Side-chain changes in a nanobody against a putative pre-16S rRNA nuclease

The surface covered by this nanobody spanned a helix, the neighbouring strands and an acidic loop of a putative pre-16S rRNA nuclease from Gammaproteobacteria. Several leucines lay there, bordered by charged side chains. All structures and binding outcomes here came from computation, not experiment.

Target sequence: MPDTPDPERTSGTLLGFDFGTRKIGVAVGQTLTGTATPLETLELVNHKPDWVRIEQLINEWQPQALVVGLPLDVDDSETDATQPALRFSRQLEGRFHLTVHLADERFTSFEARDRLGHRAKRLEDYDAVAAKLILETWFNER

Starting nanobody: EVQLVESGGGVVQPGGSLRLSCVASRITRRILLMAWYRQTPGNQRDWLATIDSSGDADYADSVKGRFTVSRDNAKNTVYLQMNSLRPEDTALYYCRDQRTPYWGQGTLVTVSS

Predicted starting complex, target first:
Amino acid sequence: MPDTPDPERTSGTLLGFDFGTRKIGVAVGQTLTGTATPLETLELVNHKPDWVRIEQLINEWQPQALVVGLPLDVDDSETDATQPALRFSRQLEGRFHLTVHLADERFTSFEARDRLGHRAKRLEDYDAVAAKLILETWFNER
Amino acid sequence: EVQLVESGGGVVQPGGSLRLSCVASRITRRILLMAWYRQTPGNQRDWLATIDSSGDADYADSVKGRFTVSRDNAKNTVYLQMNSLRPEDTALYYCRDQRTPYWGQGTLVTVSS
């Protein structure tokens, strides 16, 4: 039961992010169709995201909102990956003034992620496909 | 299902202070990242501040130094302390848990002499 409609949730394009300490996967999705496509994987230097490239992607795709994967342990407690993802999310919102949603990575299918690892002959696309899965999880929770 | 309720708005003179509250009810999961926004008629919501579970916070340049976000985990409450209020701070103020796509009804702040 929603309290107030969220226009970003009901229409438009989203960018999804799989944040990691060495790489950030990026995907694009459409709220209307609930579909997502991997875009690219960005590298970090000295733990700094490539903000120039992220801005370019935002300008190219004009997303209504952003989605970041939220890594948690099975009991909803934080892992070592949680705080870096929260920090990245704060930076996205502060830099681009777009709504940022957190999608629970525990609900991306472990089986789907495992099959991705087995099927990916080139690991360079793994993070971008993980971002696609994050967007799909976000759509399925809605 | 988390439901957030904003409160503490009101009418205040320029230079005054208000403290807004954002209270979570029916907590079924941890609240890890919460943000405050405001909206004037005919405009998009403006982001103001975000606070995470460790207490680290970020602020929009327009409010940095005047607004402070804080949290009280025992009460499942996030606060926005607003000082040195200006007429341009007049708006409907919202809080949102970033794990949920929903918005509350907001709390109105009016700054006028």

Residues are numbered sequentially along each chain, not by an antibody scheme. Each variant was built on and compared with the working design, the best one up to that point.

The first change was Arg96Ser in CDR3, where the arginine hydrogen-bonded to the target's His101 and Val100 backbone. It ranked worse. Serine made no lasting contact, presumably being too short to reach that strand.

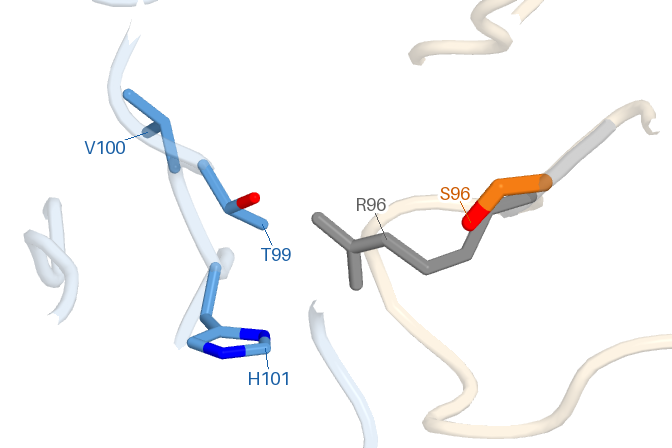
Arg96Ser beside target Thr99, Val100 and His101, with the old side chain gray, the new one orange and the target blue. Throughout, dashed lines are the polar contacts of just the one model drawn; the discussion ignores those that don't recur across predictions.

Leu33Ser replaced a CDR1 leucine that rested against target Leu86, Arg90 and Leu102. This variant came out far behind in the prediction. Serine only grazed the helix, the nanobody shifted, and its Trp47 and Thr50 lost contact with target Glu93. The leucine's nonpolar bulk probably helped seat the binder.

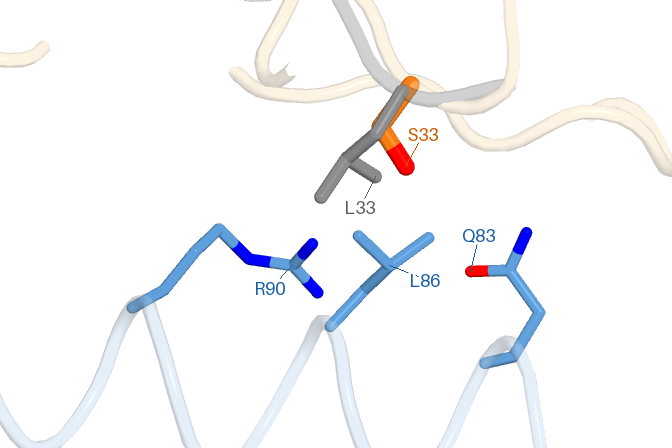
Leu33Ser with target Gln83, Leu86 and Arg90, the old binder overlaid on the new pose.

Arg96Val again removed the arginine that bonded to target Val100 and His101. The ranking stayed about the same. Valine had no persistent contact either, so those bonds appeared dispensable. The contacts did not explain why serine had fared worse, although valine's preference for strands may have mattered.

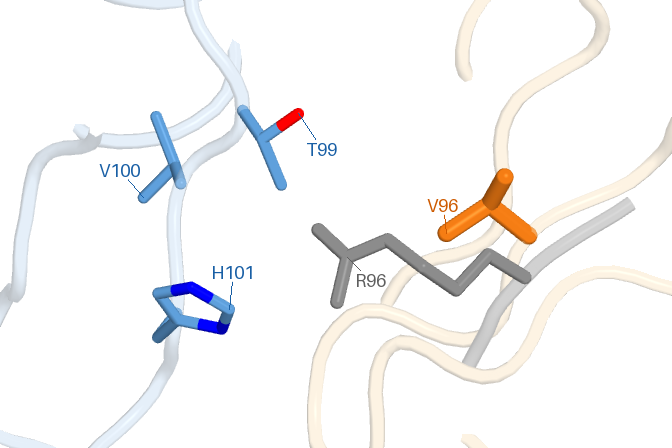
Arg96Val near target Thr99, Val100 and His101.

Asp52Glu/Asp58Glu/Arg99Tyr altered both CDR2 aspartates that formed salt bridges with target Arg90, along with a CDR3 arginine that paired with target Asp76 and Asp104. The variant was expected to be a far weaker binder. No reliable placement emerged. Longer acids or the lost positive charge could have been responsible, but their effects were inseparable.

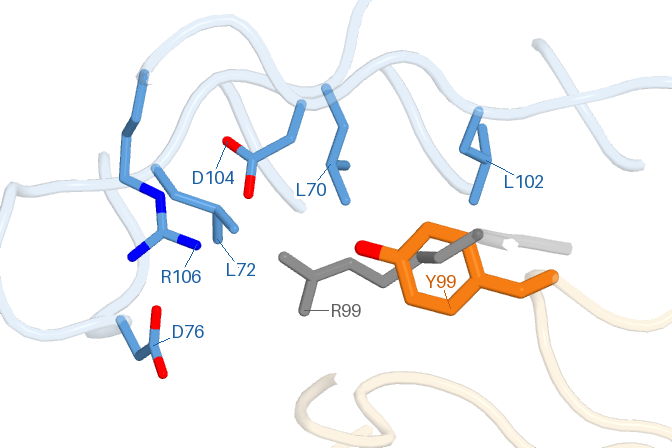
Arg99Tyr among target Leu70, Leu72, Asp76, Leu102, Asp104 and Arg106.

Arg99Trp changed that arginine alone. Besides pairing with the aspartates, it lay against target Leu70 and Leu102, near the like charge of Arg106. The change was expected to reduce affinity. Tryptophan covered both leucines and Leu72 but could form no salt bridges, and binder Arg30 lost a backbone bond to target Asp76. Charge pairing seemed worth more here than added nonpolar surface.

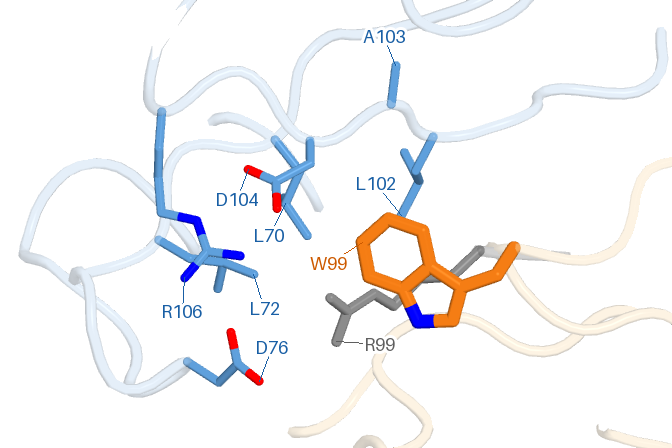
Arg99Trp with target Leu70, Leu72, Asp76, Leu102, Asp104 and Arg106.

Leu32Tyr concerned a CDR1 leucine nestled among target Leu70, Leu72, Glu78 and Leu86. It came out ahead in the prediction and became the working design. Tyrosine kept those neighbours and hydrogen-bonded to the Asp76 backbone. Binder Arg29 gained salt bridges to target Asp104 and Glu141, although binder Ser53 lost its hydrogen bonds. The ring likely filled this leucine-lined patch more fully.

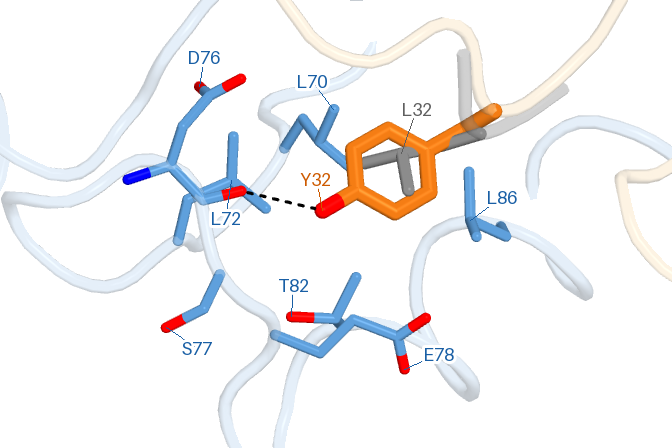
Leu32Tyr among target Leu70, Leu72, Asp76, Glu78 and Leu86.

Leu33Trp put a large ring in place of the leucine touching target Leu86, Arg90 and Leu102. It ranked far worse, and the complex could not be modelled with confidence. Tryptophan was probably too big for the space between helix and strand.

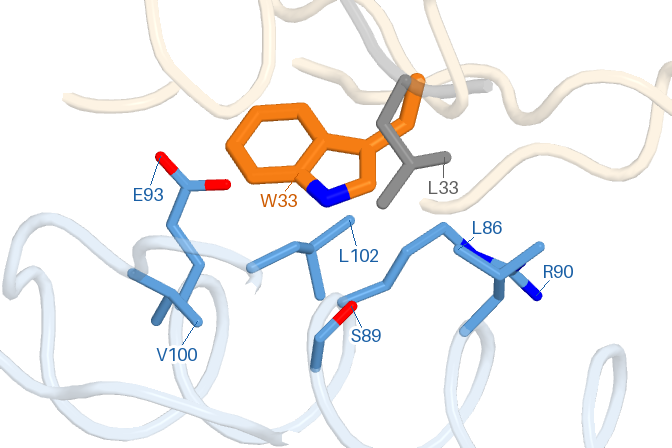
Leu33Trp with target Leu86, Ser89, Arg90, Glu93, Val100 and Leu102.

Tyr32Arg exchanged the tyrosine lying on the target's leucine patch and bonding to its Asp76 backbone. A large drop in affinity was predicted. Arginine kept that bond and formed salt bridges with Asp76 and Glu78, but left Leu72, while binder Arg29 lost its salt bridges. Even with acids nearby, a charged group seemed a poor cover for these leucines.

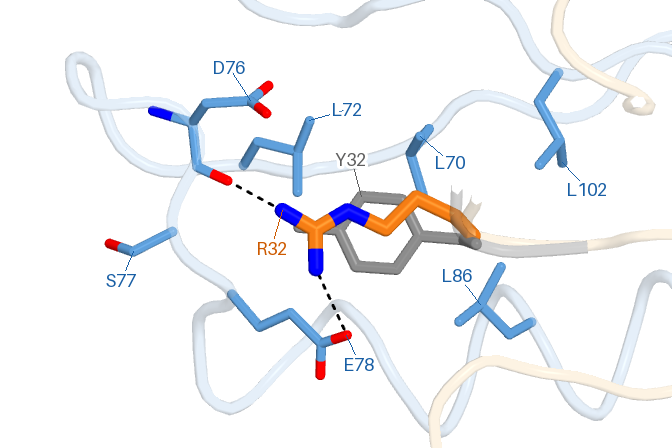
Tyr32Arg among target Leu70, Leu72, Asp76, Glu78 and Leu86.

Pro101Leu changed a CDR3 proline that leaned on target Trp138 and Arg142. The variant came out behind in the prediction. Leucine kept Trp138 and touched Arg9 instead of Arg142, and binder Arg29 again lost its salt bridges. The larger side chain may have nudged the loops out of position.

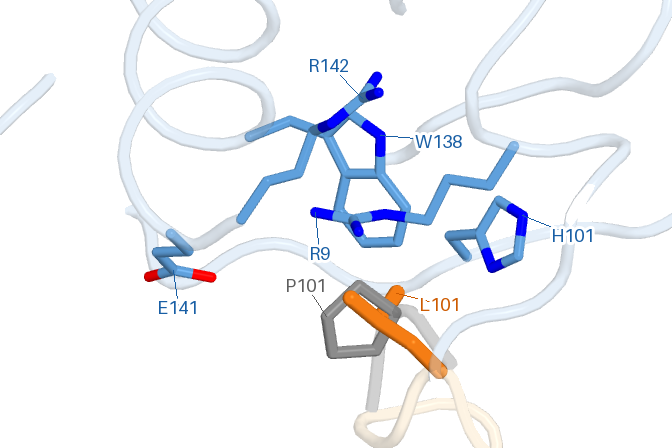
Pro101Leu near target Arg9, His101, Trp138, Glu141 and Arg142.

Thr100Leu replaced a CDR3 threonine that only brushed target His101 and Trp138. A weaker binder was expected. Leucine found no stable partner, while binder Arg29 lost its salt bridges and Arg30 a backbone bond to target Asp76. The cost was probably indirect, through loop shape.

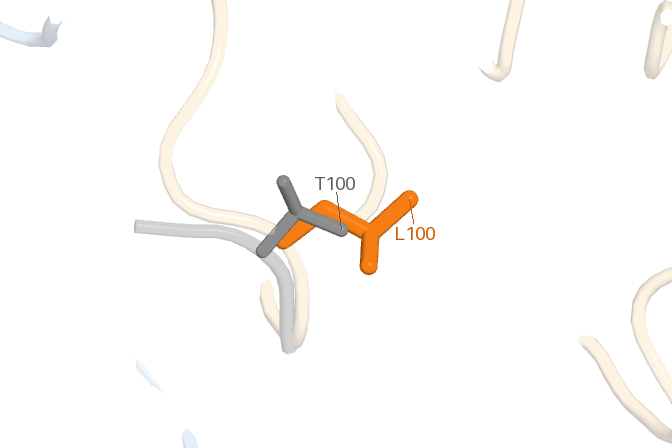
Thr100Leu, with no target residue near enough to draw.

Leu33Phe/Asp58Arg/Pro101Arg changed the leucine on target Leu86, Arg90 and Leu102, an aspartate paired with Arg90, and the proline on Trp138 and Arg142. It ranked far worse, with no trustworthy binding arrangement. Crowding at position 33 and repulsion from the target's arginines were both plausible, but neither was isolated.

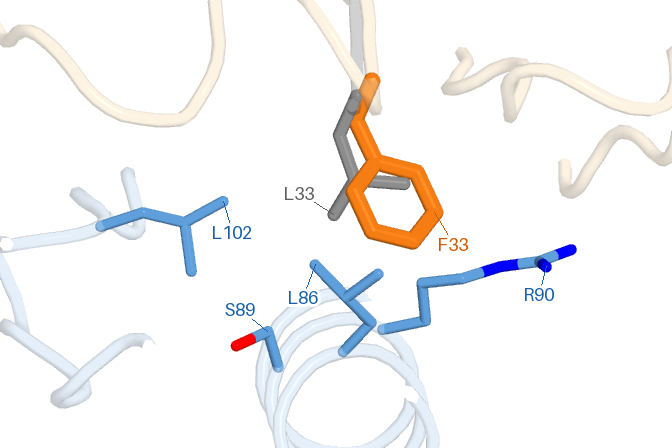
Leu33Phe overlaid on the earlier pose, with target Leu86, Ser89, Arg90 and Leu102.

Leu33Gly/Asp58Asn/Tyr102His changed the same leucine and aspartate, both in contact with target Arg90, plus a CDR3 tyrosine with no regular partner. This combination was expected to reduce affinity greatly. Its position on the target was uncertain. Glycine would leave a gap and asparagine would remove a charge, and either might have contributed.

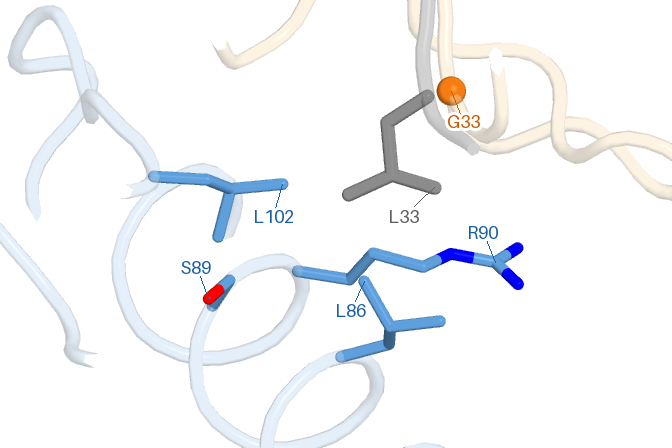
Leu33Gly overlaid on the earlier pose, with target Leu86, Ser89, Arg90 and Leu102.

Tyr32Asn/Asp56Leu/Tyr102His replaced the ring on the leucine patch, another CDR2 aspartate then paired with target Arg90, and the unengaged tyrosine. It ranked worse. Asn32 hydrogen-bonded to target Glu78 but lost Leu72, Leu56 scarcely reached Arg90, and His102 remained unengaged. Reduced packing and lost salt bridges, including those of binder Arg29, may have shared the cost.

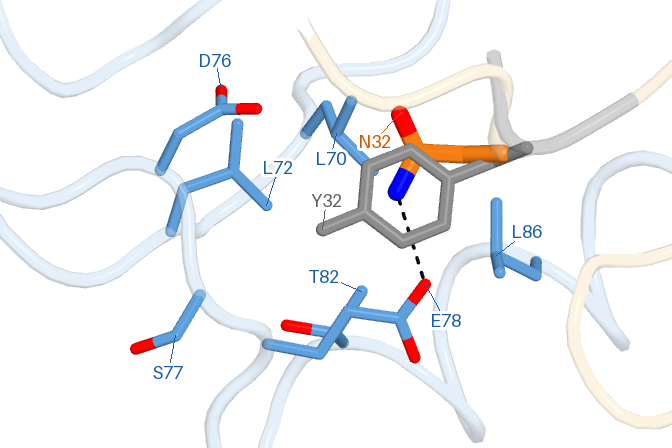
Tyr32Asn among target Leu70, Leu72, Asp76, Glu78 and Leu86.

Gln98His changed a CDR3 glutamine that hydrogen-bonded to target Glu93 and lay against Leu102, pairing with it backbone to backbone. The change was expected to enhance affinity and joined the working design. Histidine preserved these interactions and also pressed against Glu93 and Val100. A flat polar ring apparently fitted more snugly, outweighing the salt bridges to target Asp104 that binder Arg29 and Arg99 lost.

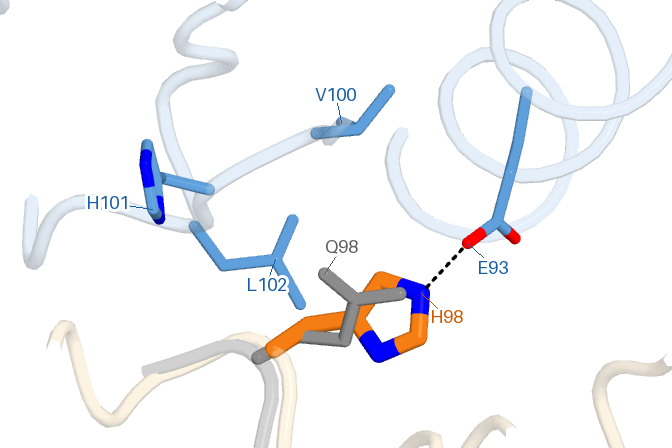
Gln98His with target Glu93, Val100, His101 and Leu102.

Tyr32Phe/Pro101Ser/Tyr102Leu changed the tyrosine bonded to the target's Asp76 backbone, the proline on Trp138 and Arg142, and a tyrosine that now touched target Glu8. The variant was expected to be a stronger binder, and all three changes were carried forward. Phe32 gave up the hydrogen bond but kept the packing and added target Thr82. Ser101 bonded to target His101, while the binder's Leu102 had no consistent contact. No single change could be credited, but the hydroxyl at position 32 appeared unnecessary.

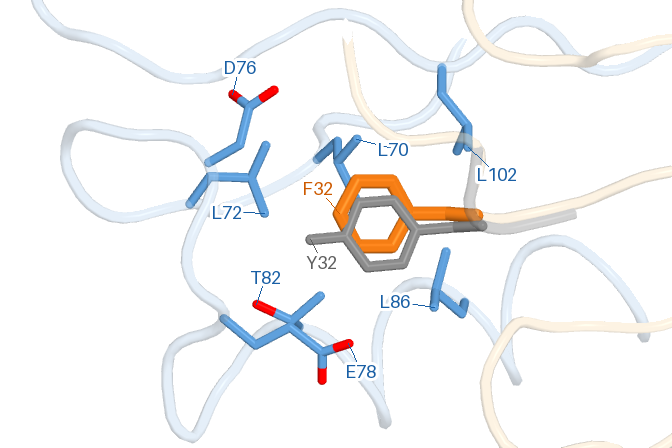
Tyr32Phe among target Leu70, Leu72, Asp76, Glu78, Thr82 and Leu86.

Asp52Val replaced an aspartate that lay against target Arg90 and formed a salt bridge with it. The variant fell far behind in the prediction and yielded no dependable complex. Valine cannot balance the arginine's charge, which suggested that this pairing helped anchor CDR2.

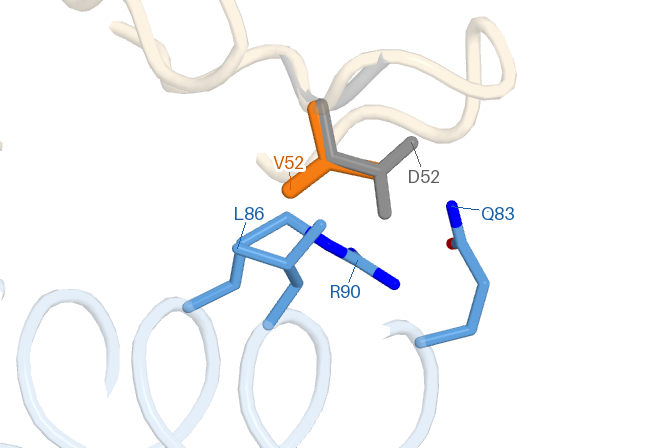
Asp52Val overlaid on the earlier pose, with target Gln83, Leu86 and Arg90.

The best design overall therefore carried Leu32Phe/Gln98His/Pro101Ser/Tyr102Leu relative to the starting nanobody. It ranked far better than the start, and its interface was predicted with confidence.

Final nanobody: EVQLVESGGGVVQPGGSLRLSCVASRITRRIFLMAWYRQTPGNQRDWLATIDSSGDADYADSVKGRFTVSRDNAKNTVYLQMNSLRPEDTALYYCRDHRTSLWGQGTLVTVSS

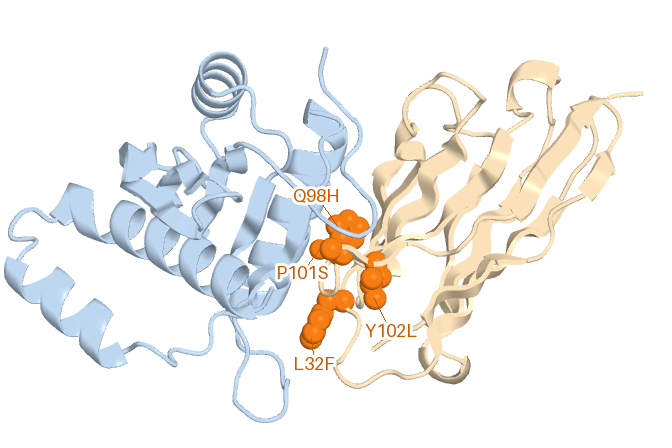
The final complex, with the target pale blue, the binder pale orange and side chains differing from the start as orange spheres.

The predictions favored a nonpolar centre with matched charges around it. Binder position 32 did best with an aromatic ring over target Leu70, Leu72 and Leu86, and position 33 with leucine against Leu86, Arg90 and Leu102. Histidine at 98 suited the space by target Glu93 and Val100 while keeping the backbone pairing with Leu102. Aspartate at 52 was favored opposite target Arg90, as was arginine at 99 by Asp76 and Asp104. Binder Asp58 also paired with Arg90, though it was never changed alone. Position 96 tolerated arginine or valine, and serine at 101 was supported only in combination.

The predictions argued against arginine at 32, much smaller or larger residues at 33, removing the charge at 52 or 99, serine at 96, and leucine at 100 or 101.